Student: The target, a bacterial glyoxalase-like domain-containing protein, has an arginine set among greasy side chains, and a nanobody sits against it. I number both chains sequentially, without an antibody scheme.

Target: MRFELDHLFVCTAPGAPEAEKLVEFGLHEGPPNRHPGQGTANRRFAFANAMIELLWVSDAHEAQSERARRTLLWERWSGREAEASPFGICLRPADSSSTEPPFPAWQYRPTYLPDPLLMYIGDAGIEEPMWVYLDFMRRSQS

Starting nanobody: QVQLQESGGGLVQPGGSLRLSCAASGTDLSDDLVGWYRQAPGKERELVASIFTFGSIYYAESVEGRFTISRDNVKNTLYLQMNSLKPEDTAMYYCRDYGEKSWGQGTQVTVSS

A model of the two together, with the target as the first chain:
Amino acid sequence: MRFELDHLFVCTAPGAPEAEKLVEFGLHEGPPNRHPGQGTANRRFAFANAMIELLWVSDAHEAQSERARRTLLWERWSGREAEASPFGICLRPADSSSTEPPFPAWQYRPTYLPDPLLMYIGDAGIEEPMWVYLDFMRRSQS
Amino acid sequence: QVQLQESGGGLVQPGGSLRLSCAASGTDLSDDLVGWYRQAPGKERELVASIFTFGSIYYAESVEGRFTISRDNVKNTLYLQMNSLKPEDTAMYYCRDYGEKSWGQGTQVTVSS
């Protein structure tokens, strides 16, 4: 079973002012998104079969909620200029045969994804990138 | 206000094909996370397929390999191409923007010999 990159995220200041530098560099900004119940929001830059997400905490209460707390997104974002890695690496299957993540993980069911979709979140500490596996995702067909 | 209109359902024999369409107004489907659901009589609705903002795709296991979701951003229309249809695919089919709370009228697909 092989894996491929679905997207990367980078924790940024609120509103992702860093996105302006990516636009100036020539990257094409796609639609932003919000993550209700998780307390995060993003600005996104698409490539042929991957994406870069610039992510920040938009609602600290939601980011510290019981549902979102184990993701450590609040701690990661808050510590992004100190001890936390500001990066996340989100993988998807390269073929249709595997549902198991390539790292030790727990199952996260955010409110912004419809059932039965869930995310596998790696057990590593915040000093390492956040590892995510999206077993339901497939590469775009166009 | 967002309006989604499903069409393309009908009666078809097992092994047949149908193409469902979902025309949108009041929203740009390319900005949204959208998908197809179905509900058979006496069952809960289930997610059949979805296409994410940047083109990544989900299929339910029961339809993978037989159904193809696609989006025409110029026509602002979501499609579901259904091939190799089985009686188990009989259901009312709905399209939905994931942020939308209400369901439309749907389009009926009936697979019967």
């Amino acid at each position: 079973m092989r894996f491929e990159l679905d997207h990367l995220f980078v924790c940024t200041a609120p509103g992702a002012p860093e996105a302006e530098k990516l636009v100036e560099f020539g990257l094409h900004e796609g639609p932003p998104n919000r993550h209700p119940g998780q307390g995060t929001a993003n600005r996104r830059f698409a490539f042929a079969n991957a994406m870069i997400e610039l992510l920040w905490v938009s609602d600290a209460h939601e980011a510290q909620s019981e549902r979102a707390r184990r993701t450590l997104l609040w701690e990661r974002w808050s510590g992004r200029e100190a001890e936390a890695s500001p990066f996340g690496i989100c993988l998807r299957p390269a073929d249709s045969s595997s549902t198991e993540p390539p790292f030790p993980a727990w199952q996260y069911r955010p409110t912004y994804l419809p059932d039965p979709l869930l995310m596998y979140i790696g057990d590593a500490g915040i000093e390492e990138p956040m590892w995510v596996y999206l077993d339901f995702m497939r590469r775009s067909q166009s | 206000q967002v309006q989604l209109q499903e069409s393309g359902g009908g009666l078809v024999q097992p092994g047949g094909s149908l193409r469902l369409s979902c025309a949108a107004s009041g929203t740009d489907l390319s900005d949204d996370l959208v998908g197809w659901y179905r509900q058979a009589p006496g069952k809960e609705r289930e997610l059949v397929a979805s296409i994410f903002t940047f083109g990544s795709i989900y299929y339910a296991e029961s339809v993978e390999g037989r159904f193809t979701i696609s989006r025409d951003n110029v026509k602002n229309t979501l499609y579901l191409q259904m091939n190799s249809l089985k009686p188990e695919d009989t259901a009312m089919y709905y399209c939905r923007d994931y942020g939308e709370k209400s369901w439309g009228q749907g389009t009926q697909v009936t697979v019967s010999s």

Tutor: That arginine is R44, and the binder's CDR2 residues T53 and F54 rest on it. Every structure and binding outcome here is computed, not measured.

Student: Assuming a design with F54N and Y58K were built, would it beat the starting binder?

Tutor: Probably not; it is predicted to fall far short. The binder's F54 covers target G30, P31, R44, A46 and M51, while its Y58 lies against target L117 and F136. With both rings replaced by polar groups, no reliable pose emerges. Lost hydrophobic contact is a likely cause, though either mutation could be responsible.

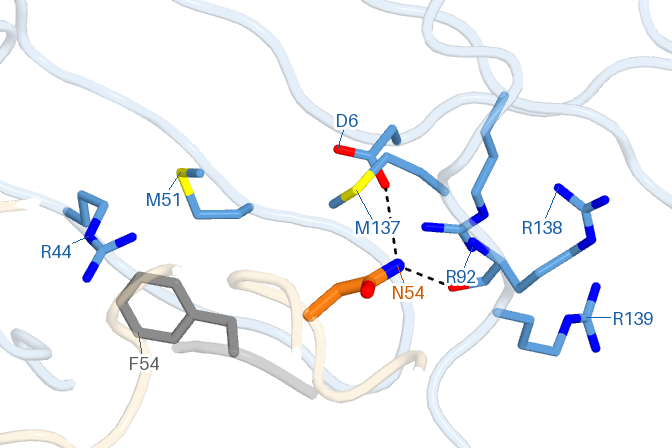
F54N near target R44 and M51, with the old side chain gray, the new one orange and target residues blue. These views use one predicted model apiece and draw its polar contacts as dashes; the text counts only contacts that most of the models share.

Student: How do F54W and S56K alter the interaction?

Tutor: It is predicted to be greatly diminished. The binder's small S56 hydrogen-bonds to target D6 and touches M137. Lysine might seem a good partner for aspartate, but this design finds no convincing placement. Two larger side chains may simply crowd the site.

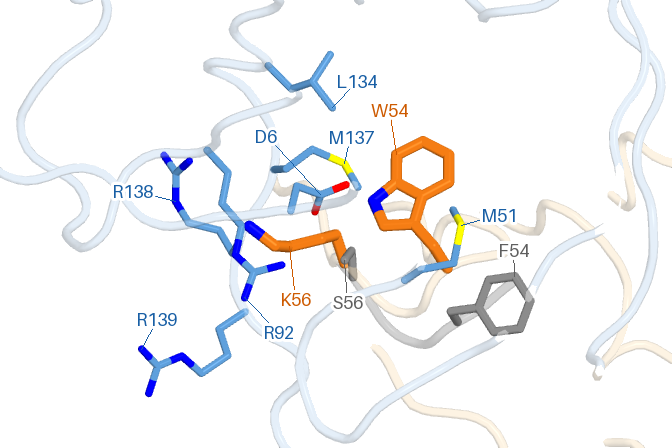
F54W and S56K laid onto the earlier design's pose, near target D6, M51 and M137.

Student: Is it correct that S30G, F54E, G55V and Y98E together outperform the starting binder?

Tutor: No, predicted performance is on par. Binder E54 keeps only A46 of the ring's partners, though it adds a backbone hydrogen bond with target S140, and T53 loses its bond to R44. Meanwhile V55 gains packing on target N49 and A50, which may compensate. Binder position 30 still grazes target P31, and 98 still meets P114.

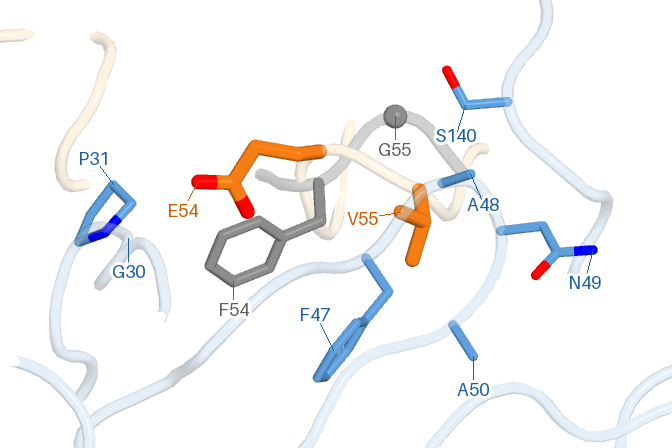
G55V and F54E near target P31, N49, A50 and S140.

Student: If G55I and I57V were adopted, would they be worth keeping?

Tutor: Yes, predicted binding improves, making this the best design so far. Where glycine offers only backbone, I55 packs against target A50 and M51 while bonding to the backbone of S140. V57 retains the backbone bond to target R138 and adds packing there and on S140. Together they seem to outweigh binder T53 slipping away from R44 and P31.

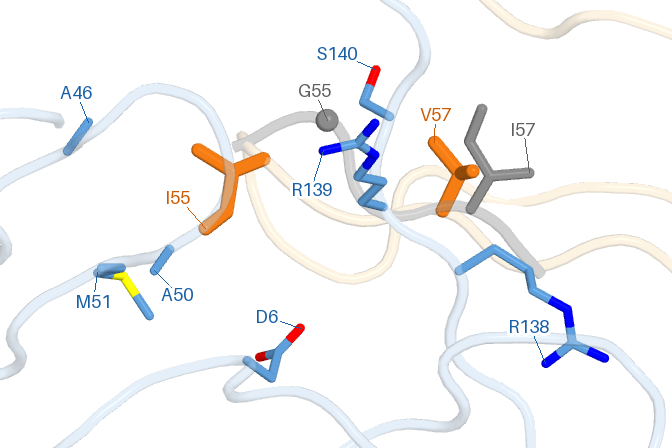
I57V and G55I near target A50, M51, R138 and S140.

Student: Do D31E, L33K and Y58N impair that design's binding?

Tutor: Yes, severely, by prediction. Beforehand, binder D31 touches target P31, L33 touches L113 and P114, and Y58 touches L117 and F136. Afterwards there is no dependable pose. Presumably lysine and asparagine suit those nonpolar surfaces poorly.

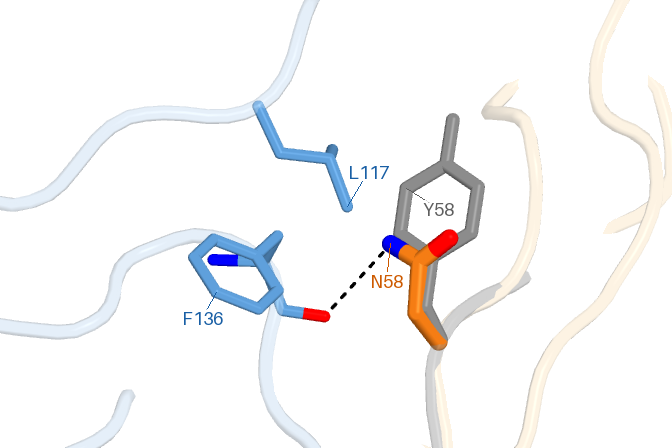
Y58N beside target L117 and F136.

Student: Is the best design so far improved by D32N, T53D, I55L and Y98E?

Tutor: It appears not; modelled binding worsens. Binder position 32 loses its salt bridge to target R44 and its hydrogen bond to N33. D53 brings a negative charge close to target D6, which probably repels it. L55 loses target M51, and E98 keeps P114 but lets go of T111, Y112 and L113.

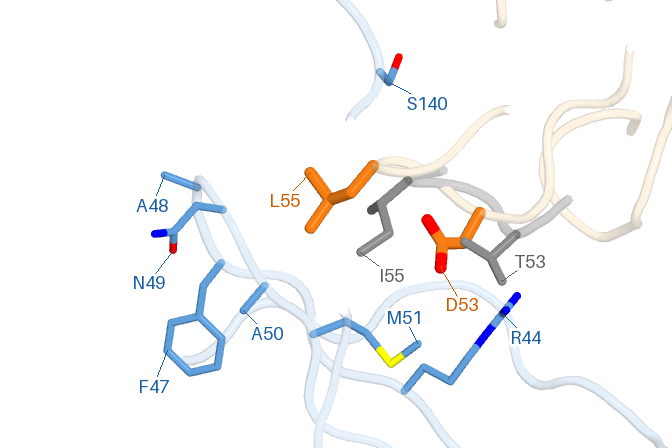
I55L and T53D near target R44, A50, M51 and S140.

Student: Would a design with S30A, L33F, T53N and G99I beat the best design so far?

Tutor: Most likely, yes; it is predicted to bind better and takes over. Binder N53 hydrogen-bonds to target D6 and packs on M51, and a neutral amide plausibly suits that acid better than aspartate does. I99 reaches target N33, R34 and P36, where glycine has no steady contact, and neighboring E100 gains a salt bridge to R34. F33 trades target L113 and P114 for Y112, while A30 makes no lasting contact. The credit belongs to the set.

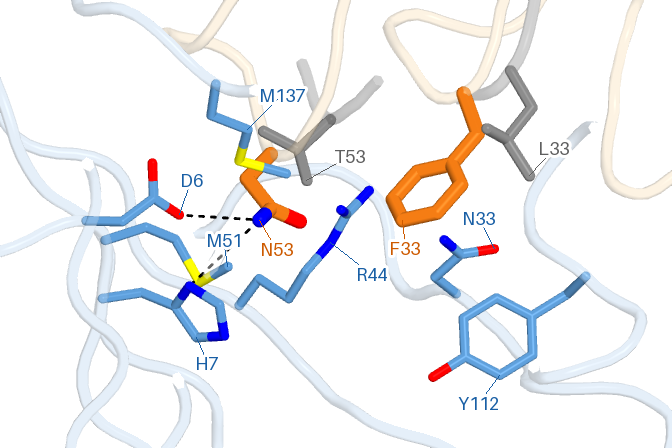
L33F and T53N near target D6, M51 and Y112.

Student: What do F52P, F54E, Y98E and I99N do to the interaction?

Tutor: They are expected to weaken it greatly. Binder F52 spans target L113, P114, L117, F136 and M137, whereas proline reaches only M137. E54 holds just target P31 and A46. N99 swaps packing for hydrogen bonds to target N33 and R34, and E98 stays on P114. Stripping two rings from the center probably does much of the damage.

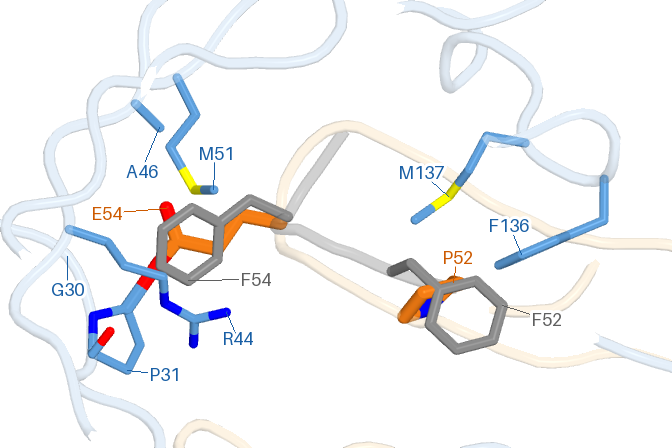
F54E and F52P near target P31, A46, F136 and M137.

Student: Does a design with D32E, F54I and Y58M outperform the best design so far?

Tutor: No, it is predicted to underperform badly. Binder E32 switches its salt bridge from target R44 to R34. I54 loses target M51, and M58 still meets L117 and F136. So much survives that the contacts hardly explain the size of the drop; flat rings may fit better.

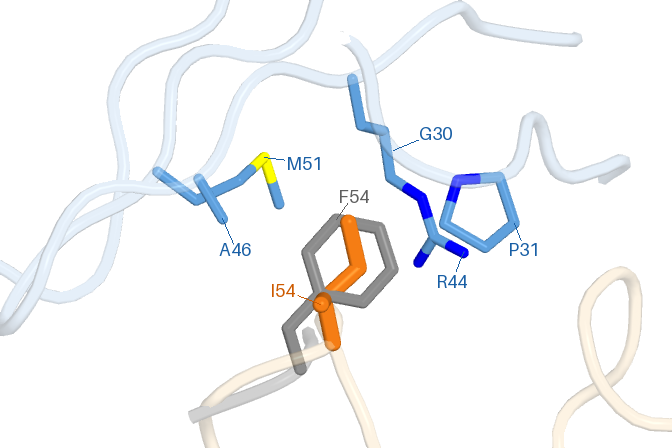
F54I among target G30, P31, R44, A46 and M51.

Student: Would F33I, F54E and I55V be worth keeping?

Tutor: No, computed binding declines steeply. Binder E54 touches only target A46, and the links from binder D32 to R44 and N53 to D6 disappear. V55 keeps the isoleucine's partners, and I33 adds target P114 to Y112. E54 and V55 break even in an earlier design, so their effect seems to depend on the starting point and accompanying mutations.

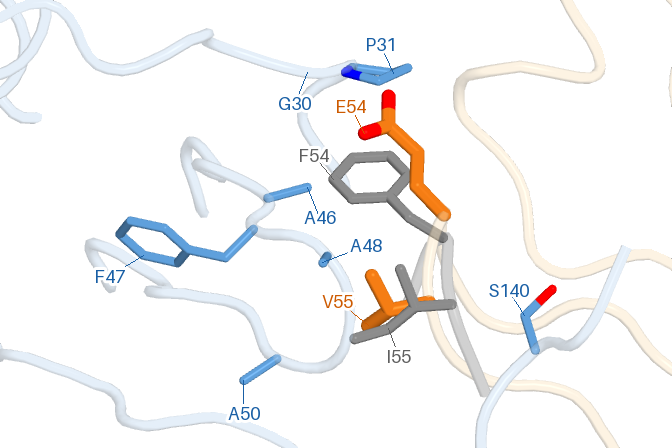
I55V and F54E near target A46, A50 and S140.

Student: Do I55T and Y98W impair binding?

Tutor: Yes, the predicted loss is large. T55 keeps the backbone bond with target S140 but stops packing on N49 and A50, suggesting that the bond alone is not enough. W98 touches only target P114, as tyrosine does, while binder F52 loses L113 and K101 loses T111. Either mutation could contribute.

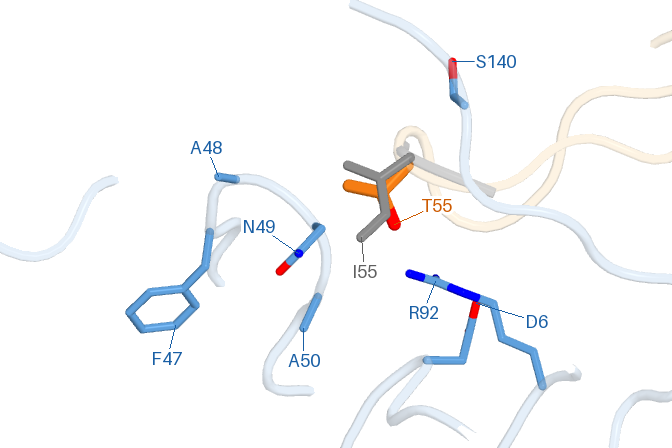
I55T near target N49, A50 and S140.

Student: Is the binder improved by Y98F, E100D and K101W?

Tutor: It appears not; predicted binding worsens. F98 still rests on target P114, and D100 still pairs with R34. The visible loss is binder K101's hydrogen bond to the backbone of target T111, which tryptophan replaces with no steady contact. That is the likeliest cause.

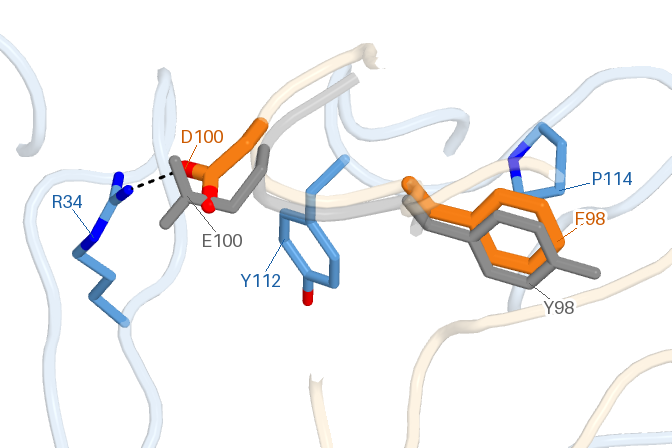
Y98F and E100D near target R34, Y112 and P114.

Student: Would D31S, D32T and Y98E beat the best design so far?

Tutor: Most likely, yes; predicted binding improves, and all three carry forward. Binder S31 trades packing on target P31 for a hydrogen bond to the backbone of P32. Binder T32 gives up the R44 salt bridge, but its backbone bonds to target N33. Binder A30 now touches target P31 and bonds to R44 through its own backbone. Small neutral residues may let CDR1 settle closer. E98 stays on target P114, and since it also appears in even and losing designs, its contribution is unclear.

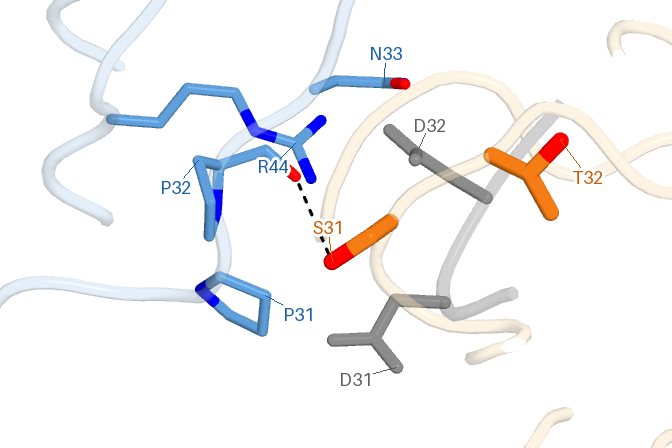
D31S and D32T, with the old binder laid onto the new pose, near target P31, P32, N33 and R44.

Student: How do T32N, F33I, F54E and I99N alter the interaction?

Tutor: It is diminished in the prediction. Binder N32 only brushes target N33, and I33 loses target N33 and H35 while gaining P114. E54 again keeps just A46 of the ring's partners, and binder N53 loses target D6. N99 bonds to target N33 and R34, and new backbone bonds form with R44 and S140, but these apparently cannot repay the losses.

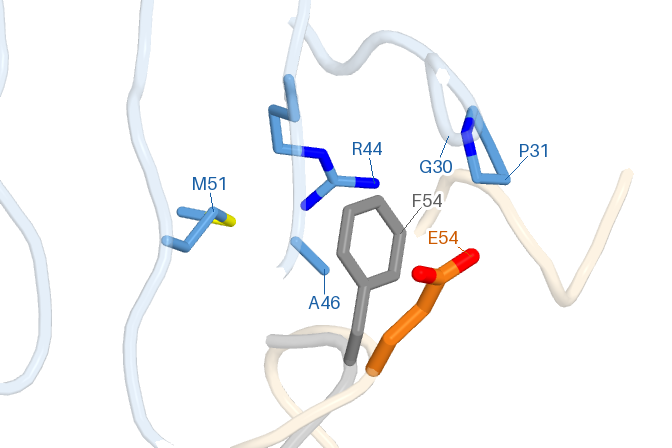
F54E among target G30, P31, R44, A46 and M51.

Student: Is it correct that F33W, F54L and E100D outperform the best design so far?

Tutor: No, they are predicted to do far worse. W33 leaves target N33 and H35, lying on Y112 and L113. L54 keeps most of the ring's partners but misses target G30. D100 scarcely reaches target R34, although it holds that salt bridge in an earlier design, so shortness alone is not the explanation.

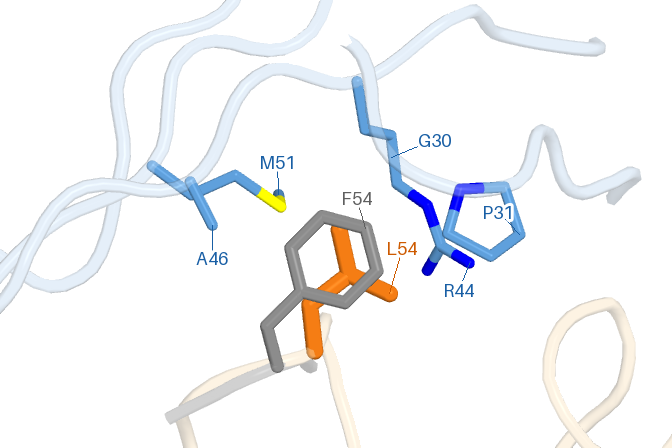
F54L among target G30, P31, R44, A46 and M51.

Student: Which design is best overall?

Tutor: The one carrying S30A, D31S, D32T, L33F, T53N, G55I, I57V, Y98E and G99I. It is predicted to bind far better than the start, with a confidently modelled interface.

Final nanobody: QVQLQESGGGLVQPGGSLRLSCAASGTDLASTFVGWYRQAPGKERELVASIFNFISVYYAESVEGRFTISRDNVKNTLYLQMNSLKPEDTAMYYCRDEIEKSWGQGTQVTVSS

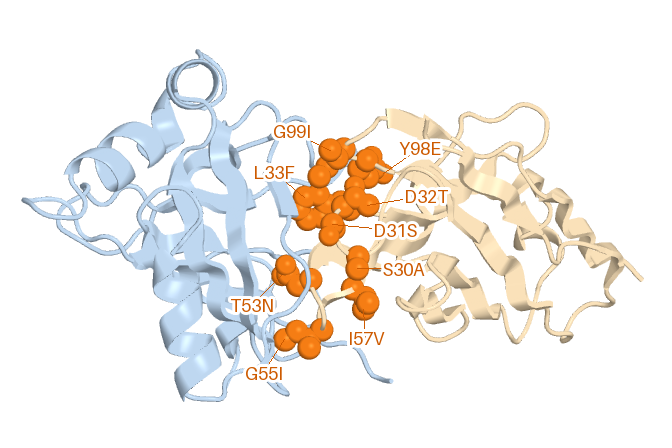
The final complex, target pale blue and binder pale orange, with side chains that differ from the start as orange spheres.

Student: What does this target want from a binder?

Tutor: The predictions favor an aromatic center in CDR2: F52 and Y58 on the target's hydrophobic patch around L117 and F136, and F54 across P31, R44, A46 and M51. Beside them, they favor a branched hydrophobic residue at binder 55, backbone pairing from 55 and 57 to target S140 and R138, and neutral hydrogen-bonders at 53 and 56 facing target D6.

In CDR1 they favor small neutral residues at 30 to 32, followed by phenylalanine. In CDR3 they favor isoleucine at 99, glutamate at 100 for target R34, and lysine at 101 for the backbone of target T111.

They discourage an acid beside target D6, polar residues at binder 55 or 58, and replacing F54, which at best breaks even. Because mutations always come in groups, each single-position preference remains an inference.